An arginine on a helix of the target, a carboxymuconolactone decarboxylase family protein from Chloroflexota, offers both a charge and a long side chain to pack against. The binder is a 121-residue nanobody, with both chains numbered sequentially rather than by an antibody scheme. All structures and outcomes here are model predictions, not experimental results.

Target: MDTREARLERGRARRRELWGPEPPLDPSDPAYELQELMTEVLFGEVWSRPGLDVRSREIATLAALTVLGREPQLRSHIQAALNIGLTRQEITEILMQMAFYGGLPAALNALRVAREVFTERGIQAERLS

Starting binder: EVQLVESGGGTVQPGGSLRLSCEVSGTGFRIHSMGWDRQAPGKQRELVATINIFGIIFYADSVKGRFAISRDKDKNTVYLEMNNLKPEDTAVYYCDVGTRRGGKTYLDYSWGQGTQVTVSS

Predicted starting complex, target first:
């Protein structure tokens, strides 16, 4: 039977794959219990189900965050997307496509967030070879 | 079935340099990431640096600019070049590896036995 501790361990491993090293959760943070629940259930269960790979889950997440205008989470997930191998071009295509499902302002805002992340990482538009 | 062999630890003076290496061997898995953790006496283990198969590198804030991680894809070997070492870098350094076995969508992590790094005057 799957235990809470096993789910937490999987969730921590998934988070490490997505964002690398992270500071320990701060128990005094107002969001502490939600962050622990996210680690256990969102990352330890939902993101660990075998029916969809991590790349496809990240694509779906980017689309949702773009349409809903959740820019802090979008920034975090653009970083995760790069970390698991999505390219600048792929991320740009995902966000641009959302103009027709969430509106042009949502997509333009999301593309601005992406540009900021690409700049922080020194990622330039690739020349085709 | 994952086997990790660390080497390169030792004692150096402050400001000195060391290079750690870790060779990963075994069958039945695909390597996704390799890295280094450390644990100083009386402290919790902390992740120092990691590199994944896409070449994405992470460093702890305390080592940025001083440590450099690299890997040799052909030999399944990861290196940690440690420069400008400080007494607070004294710790046991553990090689870590993230692997994926068939049918799983998440990584399993394994650690080596560790190699001691001591920085003292």
């Amino acid at each position: 039977m799957d235990t809470r501790e096993a789910r937490l361990e999987r969730g921590r491993a998934r988070r490490r794959e997505l964002w690398g090293p992270e500071p320990p959760l701060d128990p005094s943070d107002p969001a502490y219990e939600l962050q622990e629940l996210m680690t256990e259930v969102l990352f330890g269960e939902v993101w660990s189900r075998p029916g969809l790979d991590v790349r496809s889950r990240e694509i779906a997440t980017l689309a949702a965050l773009t349409v809903l205008g959740r820019e802090p989470q979008l920034r975090s997930h653009i970083q995760a997307a790069l970390n698991i191998g999505l390219t600048r071009q792929e991320i740009t295509e995902i966000l641009m496509q959302m103009a027709f499902y969430g509106g042009l302002p949502a997509a333009l805002n999301a593309l601005r967030v992406a540009r900021e992340v690409f700049t922080e990482r020194g990622i330039q538009a690739e020349r085709l070879s | 079935e994952v086997q990790l062999v660390e080497s390169g630890g030792g004692t150096v003076q402050p400001g000195g340099s060391l290079r750690l290496s870790c060779e990963v061997s075994g069958t039945g898995f695909r390597i996704h990431s390799m890295g280094w953790d450390r644990q100083a006496p009386g402290k919790q283990r902390e992740l120092v640096a990691t590199i994944n198969i896409f070449g994405i590198i992470f460093y702890a804030d305390s080592v940025k600019g001083r440590f450099a991680i690299s890997r040799d894809k052909d030999k399944n070997t990861v290196y940690l070049e440690m420069n400008n070492l400080k007494p607070e870098d004294t710790a046991v350094y553990y090689c870590d590896v993230g692997t994926r076995r068939g049918g799983k969508t998440y990584l399993d992590y394994s650690w080596g036995q560790g190699t001691q790094v001591t920085v003292s005057s």

That arginine, R16, initially forms a salt bridge with binder D96 and packs against binder L47 and Y109. CDR3 also reaches target R14, E17 and S48, while CDR2 covers target W19 to P21 and N83 to G85. Each trial edits the baseline, the best design so far.

## Trial 1: positions 103 and 106

With G103->N/Y106->F applied, predicted binding is reduced. In CDR3, G103 grazes target P50, and Y106 packs against target R10 and S48. The variant has no reliable pose, and either the lost glycine flexibility or the lost hydroxyl could be responsible.

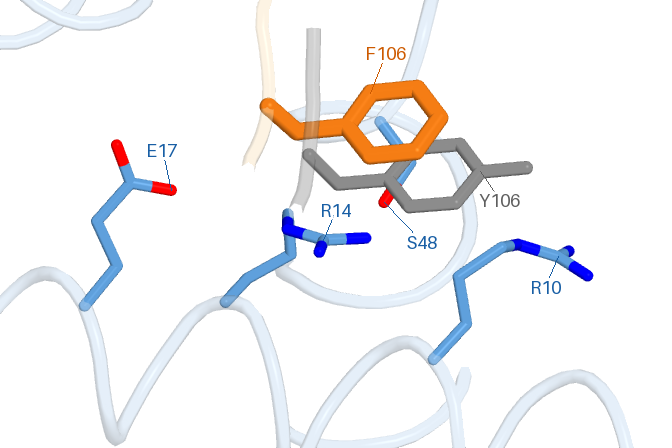
Y106->F near target R10, R14, E17 and S48, with the old side chain gray, the new one orange and target residues blue. Throughout, dashed lines are the polar contacts of just the one model drawn; the text follows the consensus of the predictions, so the two can differ.

## Trial 2: position 99

Predicted binding after T99->I is better than the baseline's, and the edit is kept. Neither side chain at this CDR3 position touches the target consistently, so contacts do not explain the gain.

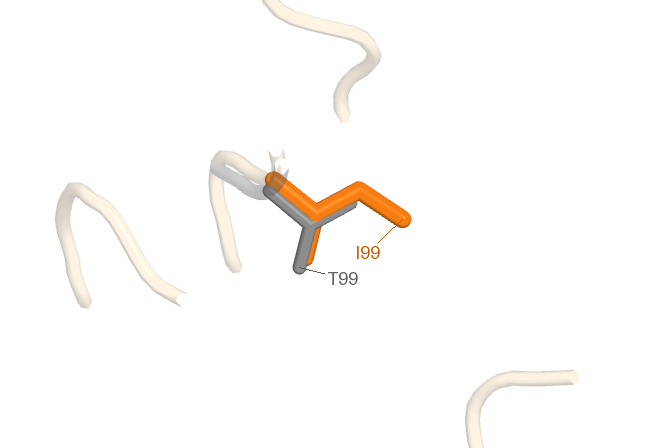
T99->I, with no target residue close enough to draw.

## Trial 3: positions 55 and 58

Following G55->F/F58->S, the target is expected to be bound less well. In CDR2, position 55 makes no stable contact either way. F58 rests on target W19, G20 and P21, whereas serine only brushes G20, P21 and N83. Binder L47 gains contact with G20, but lost nonpolar surface or the bulk at 55 may outweigh it.

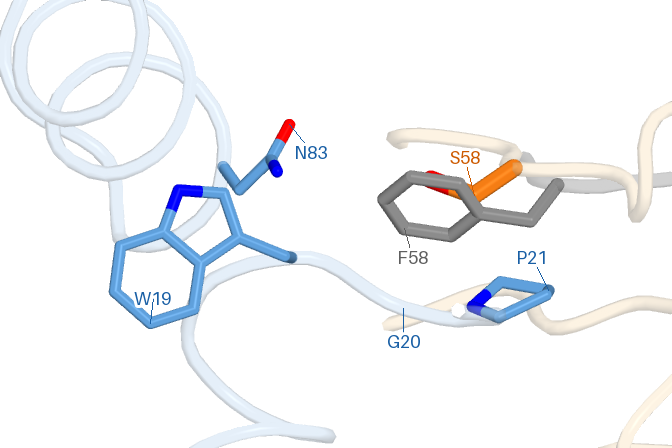
F58->S near target W19, G20, P21 and N83.

## Trial 4: position 107

With L107->R applied, predicted binding is greatly reduced. The CDR3 leucine packs against target E17, while the arginine variant cannot be placed confidently. Arginine could in principle pair with E17, but is probably too long, or too positive near target R14 and R16.

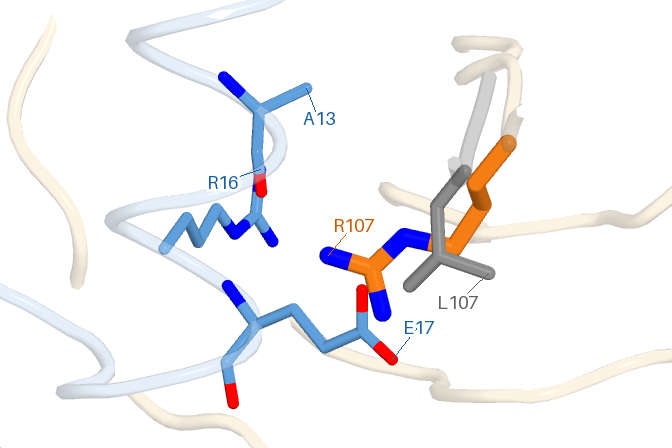
L107->R laid onto the earlier pose, near target A13, R16 and E17.

## Trial 5: positions 55 and 106

Predicted binding after G55->W/Y106->E is far worse than the baseline's. No dependable pose emerges. Glutamate removes the ring lying against target R10 and S48, and tryptophan adds bulk where glycine has no steady contact; their effects cannot be separated.

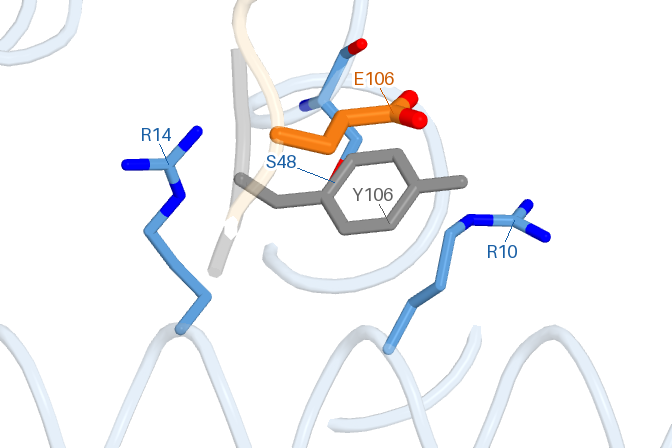
Y106->E laid onto the earlier pose, near target R10, R14 and S48.

## Trial 6: positions 107 and 109

Following L107->N/Y109->K, the target is expected to be bound far less well. The original CDR3 pair packs along target A13, R16 and E17. The variant lacks a credible pose, perhaps because it gives up that packing and brings a positive charge toward R16.

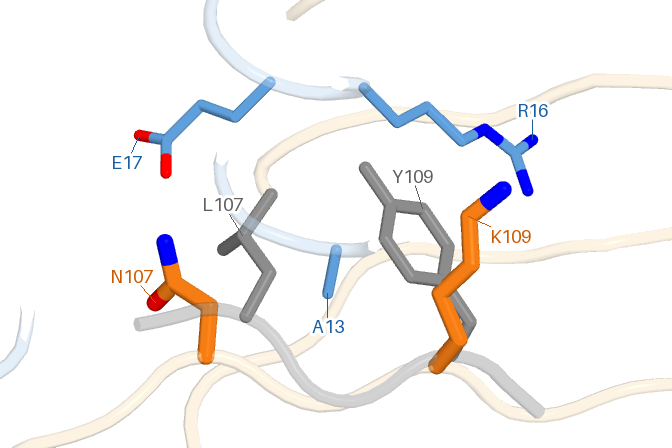
L107->N/Y109->K laid onto the earlier pose, near target A13, R16 and E17.

## Trial 7: positions 58 and 105

With F58->L/T105->S applied, predicted binding is greatly enhanced, and both edits carry forward. L58 packs against target N83 instead of W19 to P21. In CDR3, S105 retains the backbone hydrogen bond to target R14 and the bond to the S48 backbone, loses packing on P50 and adds a bond to the R49 backbone.

In the binder framework, D37 gains a salt bridge with target R16, and L47 reaches G20. The smaller side chains may let the binder settle closer, though neither edit is tested alone.

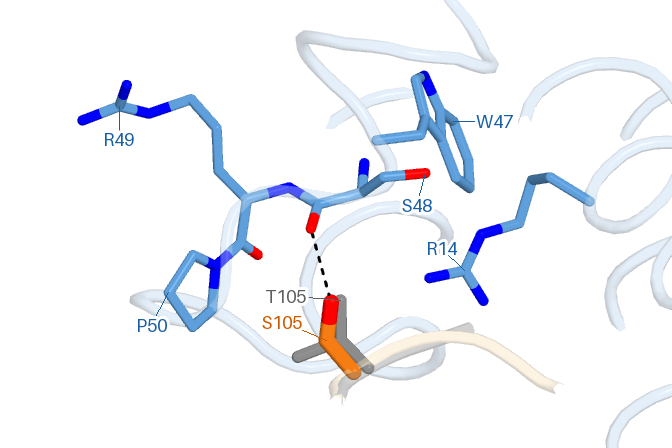
T105->S near target R14, W47, S48, R49 and P50.

## Trial 8: positions 96 and 109

Predicted binding after D96->Y/Y109->D is far worse than the baseline's. The swap removes both D96's salt bridge to target R16 and Y109's packing on A13 and R16. No reliable pose remains, suggesting that acid and ring are not interchangeable.

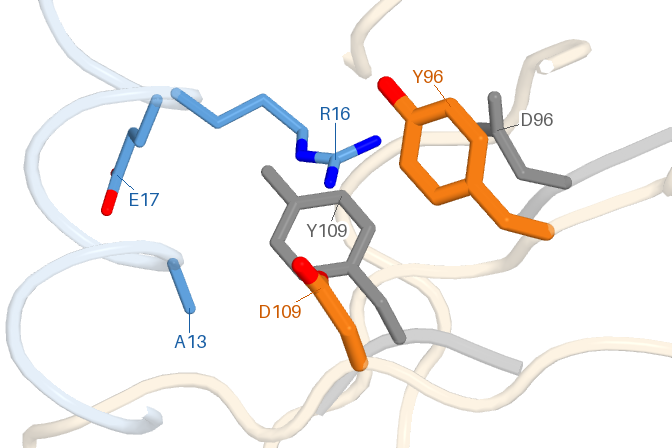
D96->Y/Y109->D near target A13, R16 and E17.

## Trial 9: position 109

Following Y109->H, the target is expected to be bound far less well. This edit alone leaves the pose uncertain. Histidine's smaller, more polar ring probably cannot replace tyrosine against target A13 and R16.

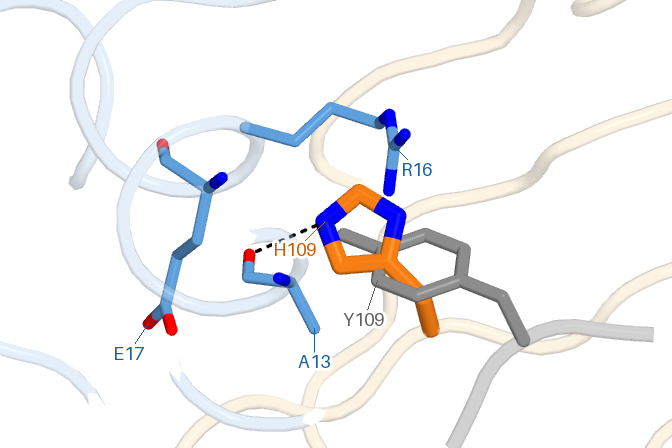
Y109->H near target A13, R16 and E17.

## Trial 10: positions 54 and 105

With F54->N/S105->D applied, predicted binding is reduced. In CDR2, N54 trades packing on target I84 and G85 for a hydrogen bond to the I84 backbone. D105 keeps the backbone bond to target R14 and adds a salt bridge there, but loses the bonds to S48 and R49. The new polar contacts apparently do not repay these losses.

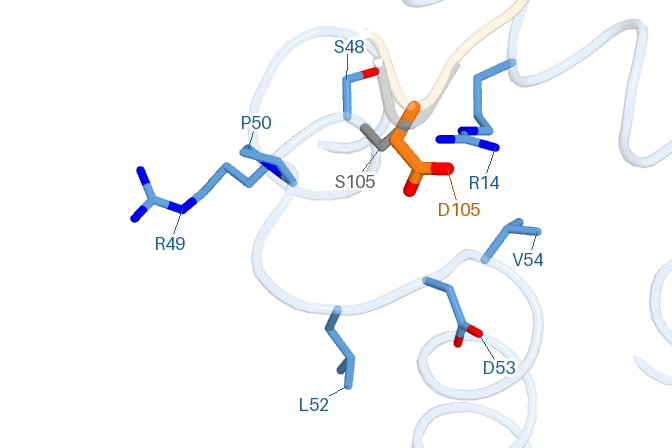
S105->D near target R14, S48 to P50 and L52 to V54.

## Trial 11: positions 32 and 107

Predicted binding after H32->Y/L107->T is better than the baseline's, and both edits are kept. In CDR1, H32 skims target E17, while Y32 has no stable contact. T107 preserves the packing on E17, hydrogen-bonds to it, and adds backbone hydrogen bonds to R14 and E17. Threonine plausibly suits this charged patch, though the pair is tested together.

Binder D96 now also packs against target R16. Binder S105 exchanges its bonds to R14, S48 and R49 for packing and a hydrogen bond at P50.

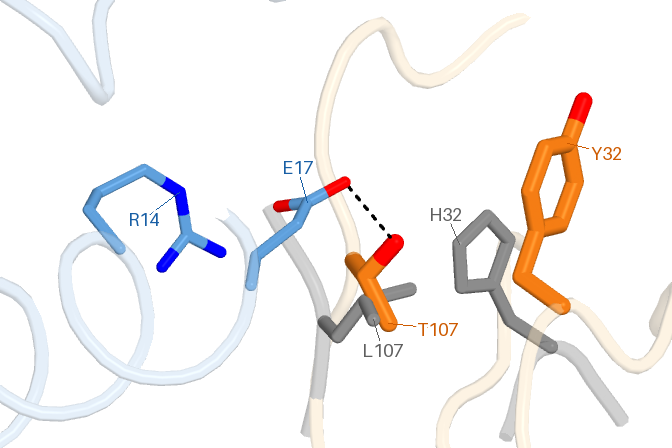
H32->Y/L107->T near target R14 and E17.

## Trial 12: positions 59 and 108

Following Y59->F/D108->S, the target is expected to be bound far less well. Either ring at CDR2 position 59 only grazes target P21, and S108 in CDR3 loses a marginal contact with R14. Binder S105 shifts from target P50, D53 and V54 back toward R14 and S48, while binder R100 approaches the like-charged R14. Removing the acid may unsettle CDR3, but this is not isolated.

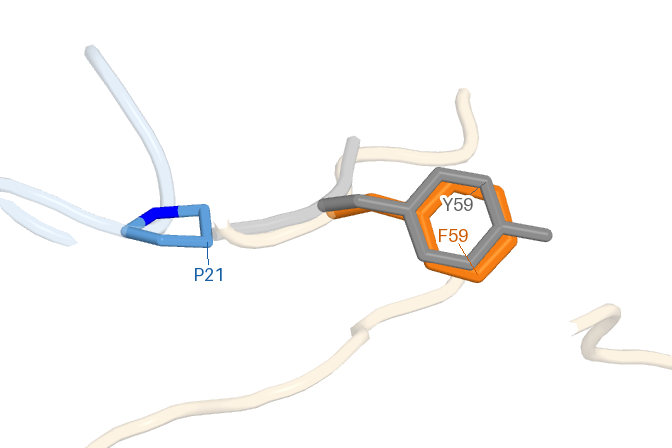
Y59->F near target P21.

## Trial 13: positions 59 and 109

With Y59->W/Y109->T applied, predicted binding is greatly reduced, with no trustworthy pose. Tryptophan enlarges a residue that scarcely meets target P21. Threonine removes the ring from A13 and R16, which may suffice given trial 9.

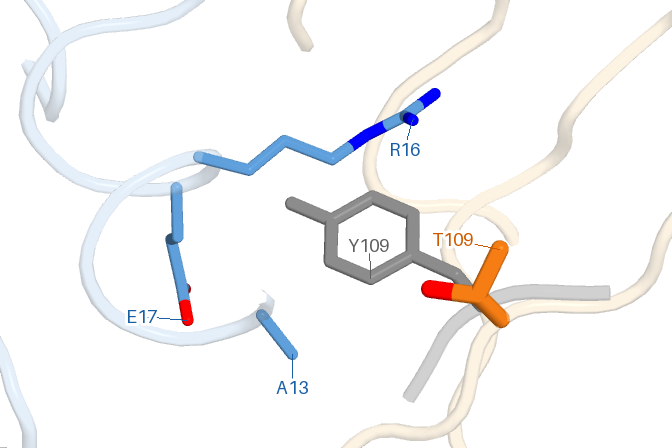
Y109->T laid onto the earlier pose, near target A13, R16 and E17.

## Trial 14: position 54

Predicted binding after F54->H is about on par with the baseline's, and F54 stays. Histidine keeps the packing on target I84 and G85 and adds a hydrogen bond to the I84 backbone. Packing is lost between binder D96 and target R16, and between binder S105 and target P50, possibly offsetting that bond.

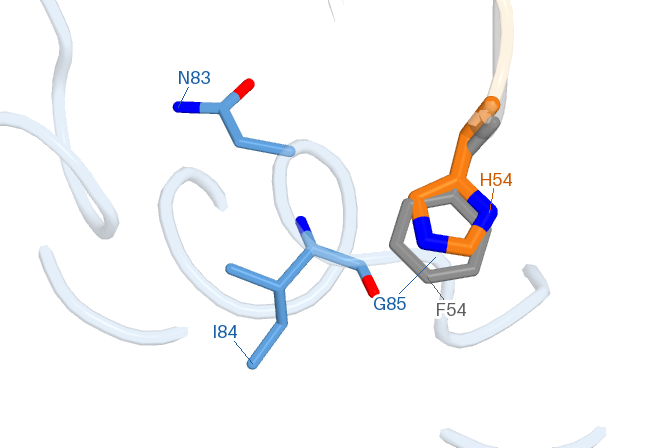
F54->H near target N83, I84 and G85.

## Trial 15: position 107

Following T107->V, the target is expected to be bound less well. Valine keeps the packing on target E17 and the backbone bond to R14, but both hydrogen bonds to E17 disappear, as does binder S105's bond to target V54. Since valine and threonine are similar in shape, the hydroxyl probably matters.

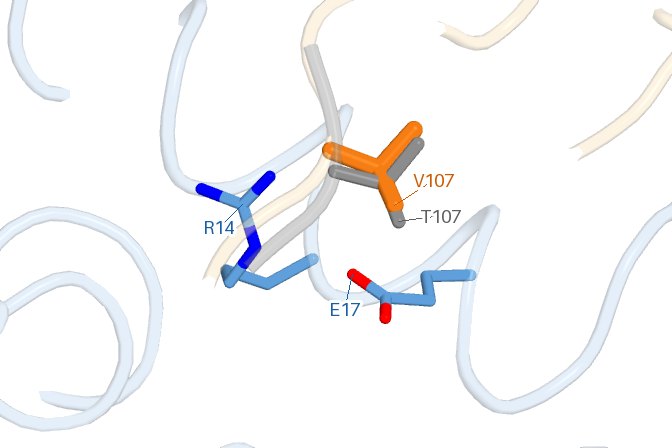
T107->V near target R14 and E17.

## Trial 16: positions 96 and 100

With D96->E/R100->I applied, predicted binding is greatly reduced, and the pose is unresolved. Glutamate lengthens the acid paired with target R16, while isoleucine removes the CDR3 salt bridge to E17. Either could be the cause.

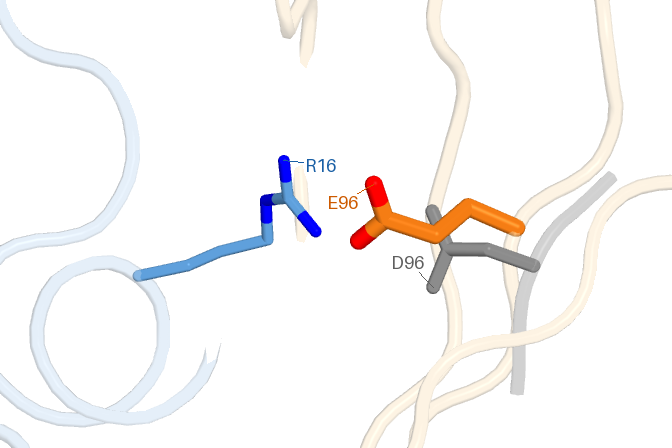
D96->E near target R16.

## Trial 17: position 56

Predicted binding after I56->Y is far worse than the baseline's. In CDR2, tyrosine extends the packing from target N83 to L82. Binder Y109 gains a bond to the target E17 backbone, while binder D96 loses packing on R16. These contacts do not explain so large a drop.

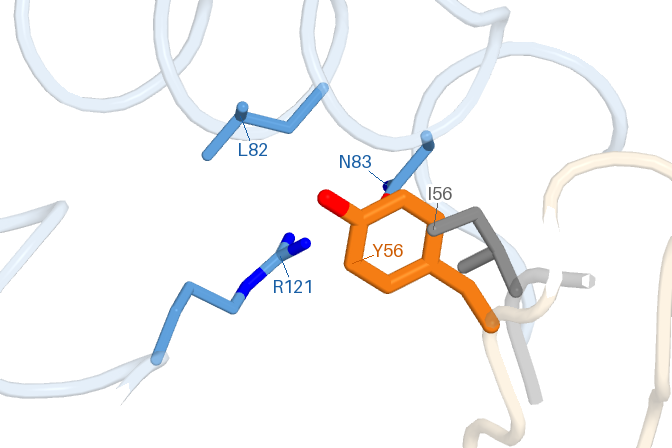
I56->Y near target L82, N83 and R121.

## What the predictions favor

The best design, from trial 11, carries H32->Y/F58->L/T99->I/T105->S/L107->T. Its predicted binding is far better than the starting binder's, with a moderately confident interface.

Final binder: EVQLVESGGGTVQPGGSLRLSCEVSGTGFRIYSMGWDRQAPGKQRELVATINIFGIILYADSVKGRFAISRDKDKNTVYLEMNNLKPEDTAVYYCDVGIRRGGKSYTDYSWGQGTQVTVSS

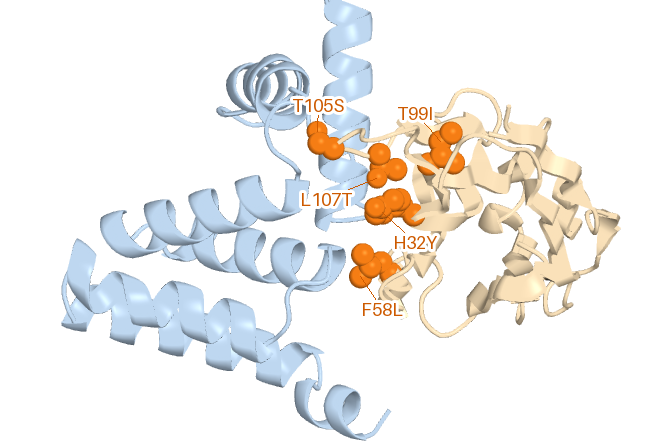
The final complex, with the target pale blue, the binder pale orange and changed side chains as orange spheres.

Around target R16, the predictions favor aspartates at binder 37 and 96, leucine at 47 and tyrosine at 109. Target E17 is best met by arginine at binder 100 and threonine at 107, which both packs and hydrogen-bonds. Serine at binder 105 fits the target's P50 to V54 stretch, beside a tyrosine at 106 lying against R14 and S48.

At target N83 to G85, the favored CDR2 has asparagine at 52 bonding to the backbone, phenylalanine or histidine at 54 and isoleucine at 56. Leucine at 58 is supported only together with serine at 105.

The clearest changes to avoid are histidine at binder 109, arginine or valine at 107, and tyrosine at 56. Replacing D96, Y106, Y59 or D108, or enlarging G55, also lowers predicted binding, though only in paired edits.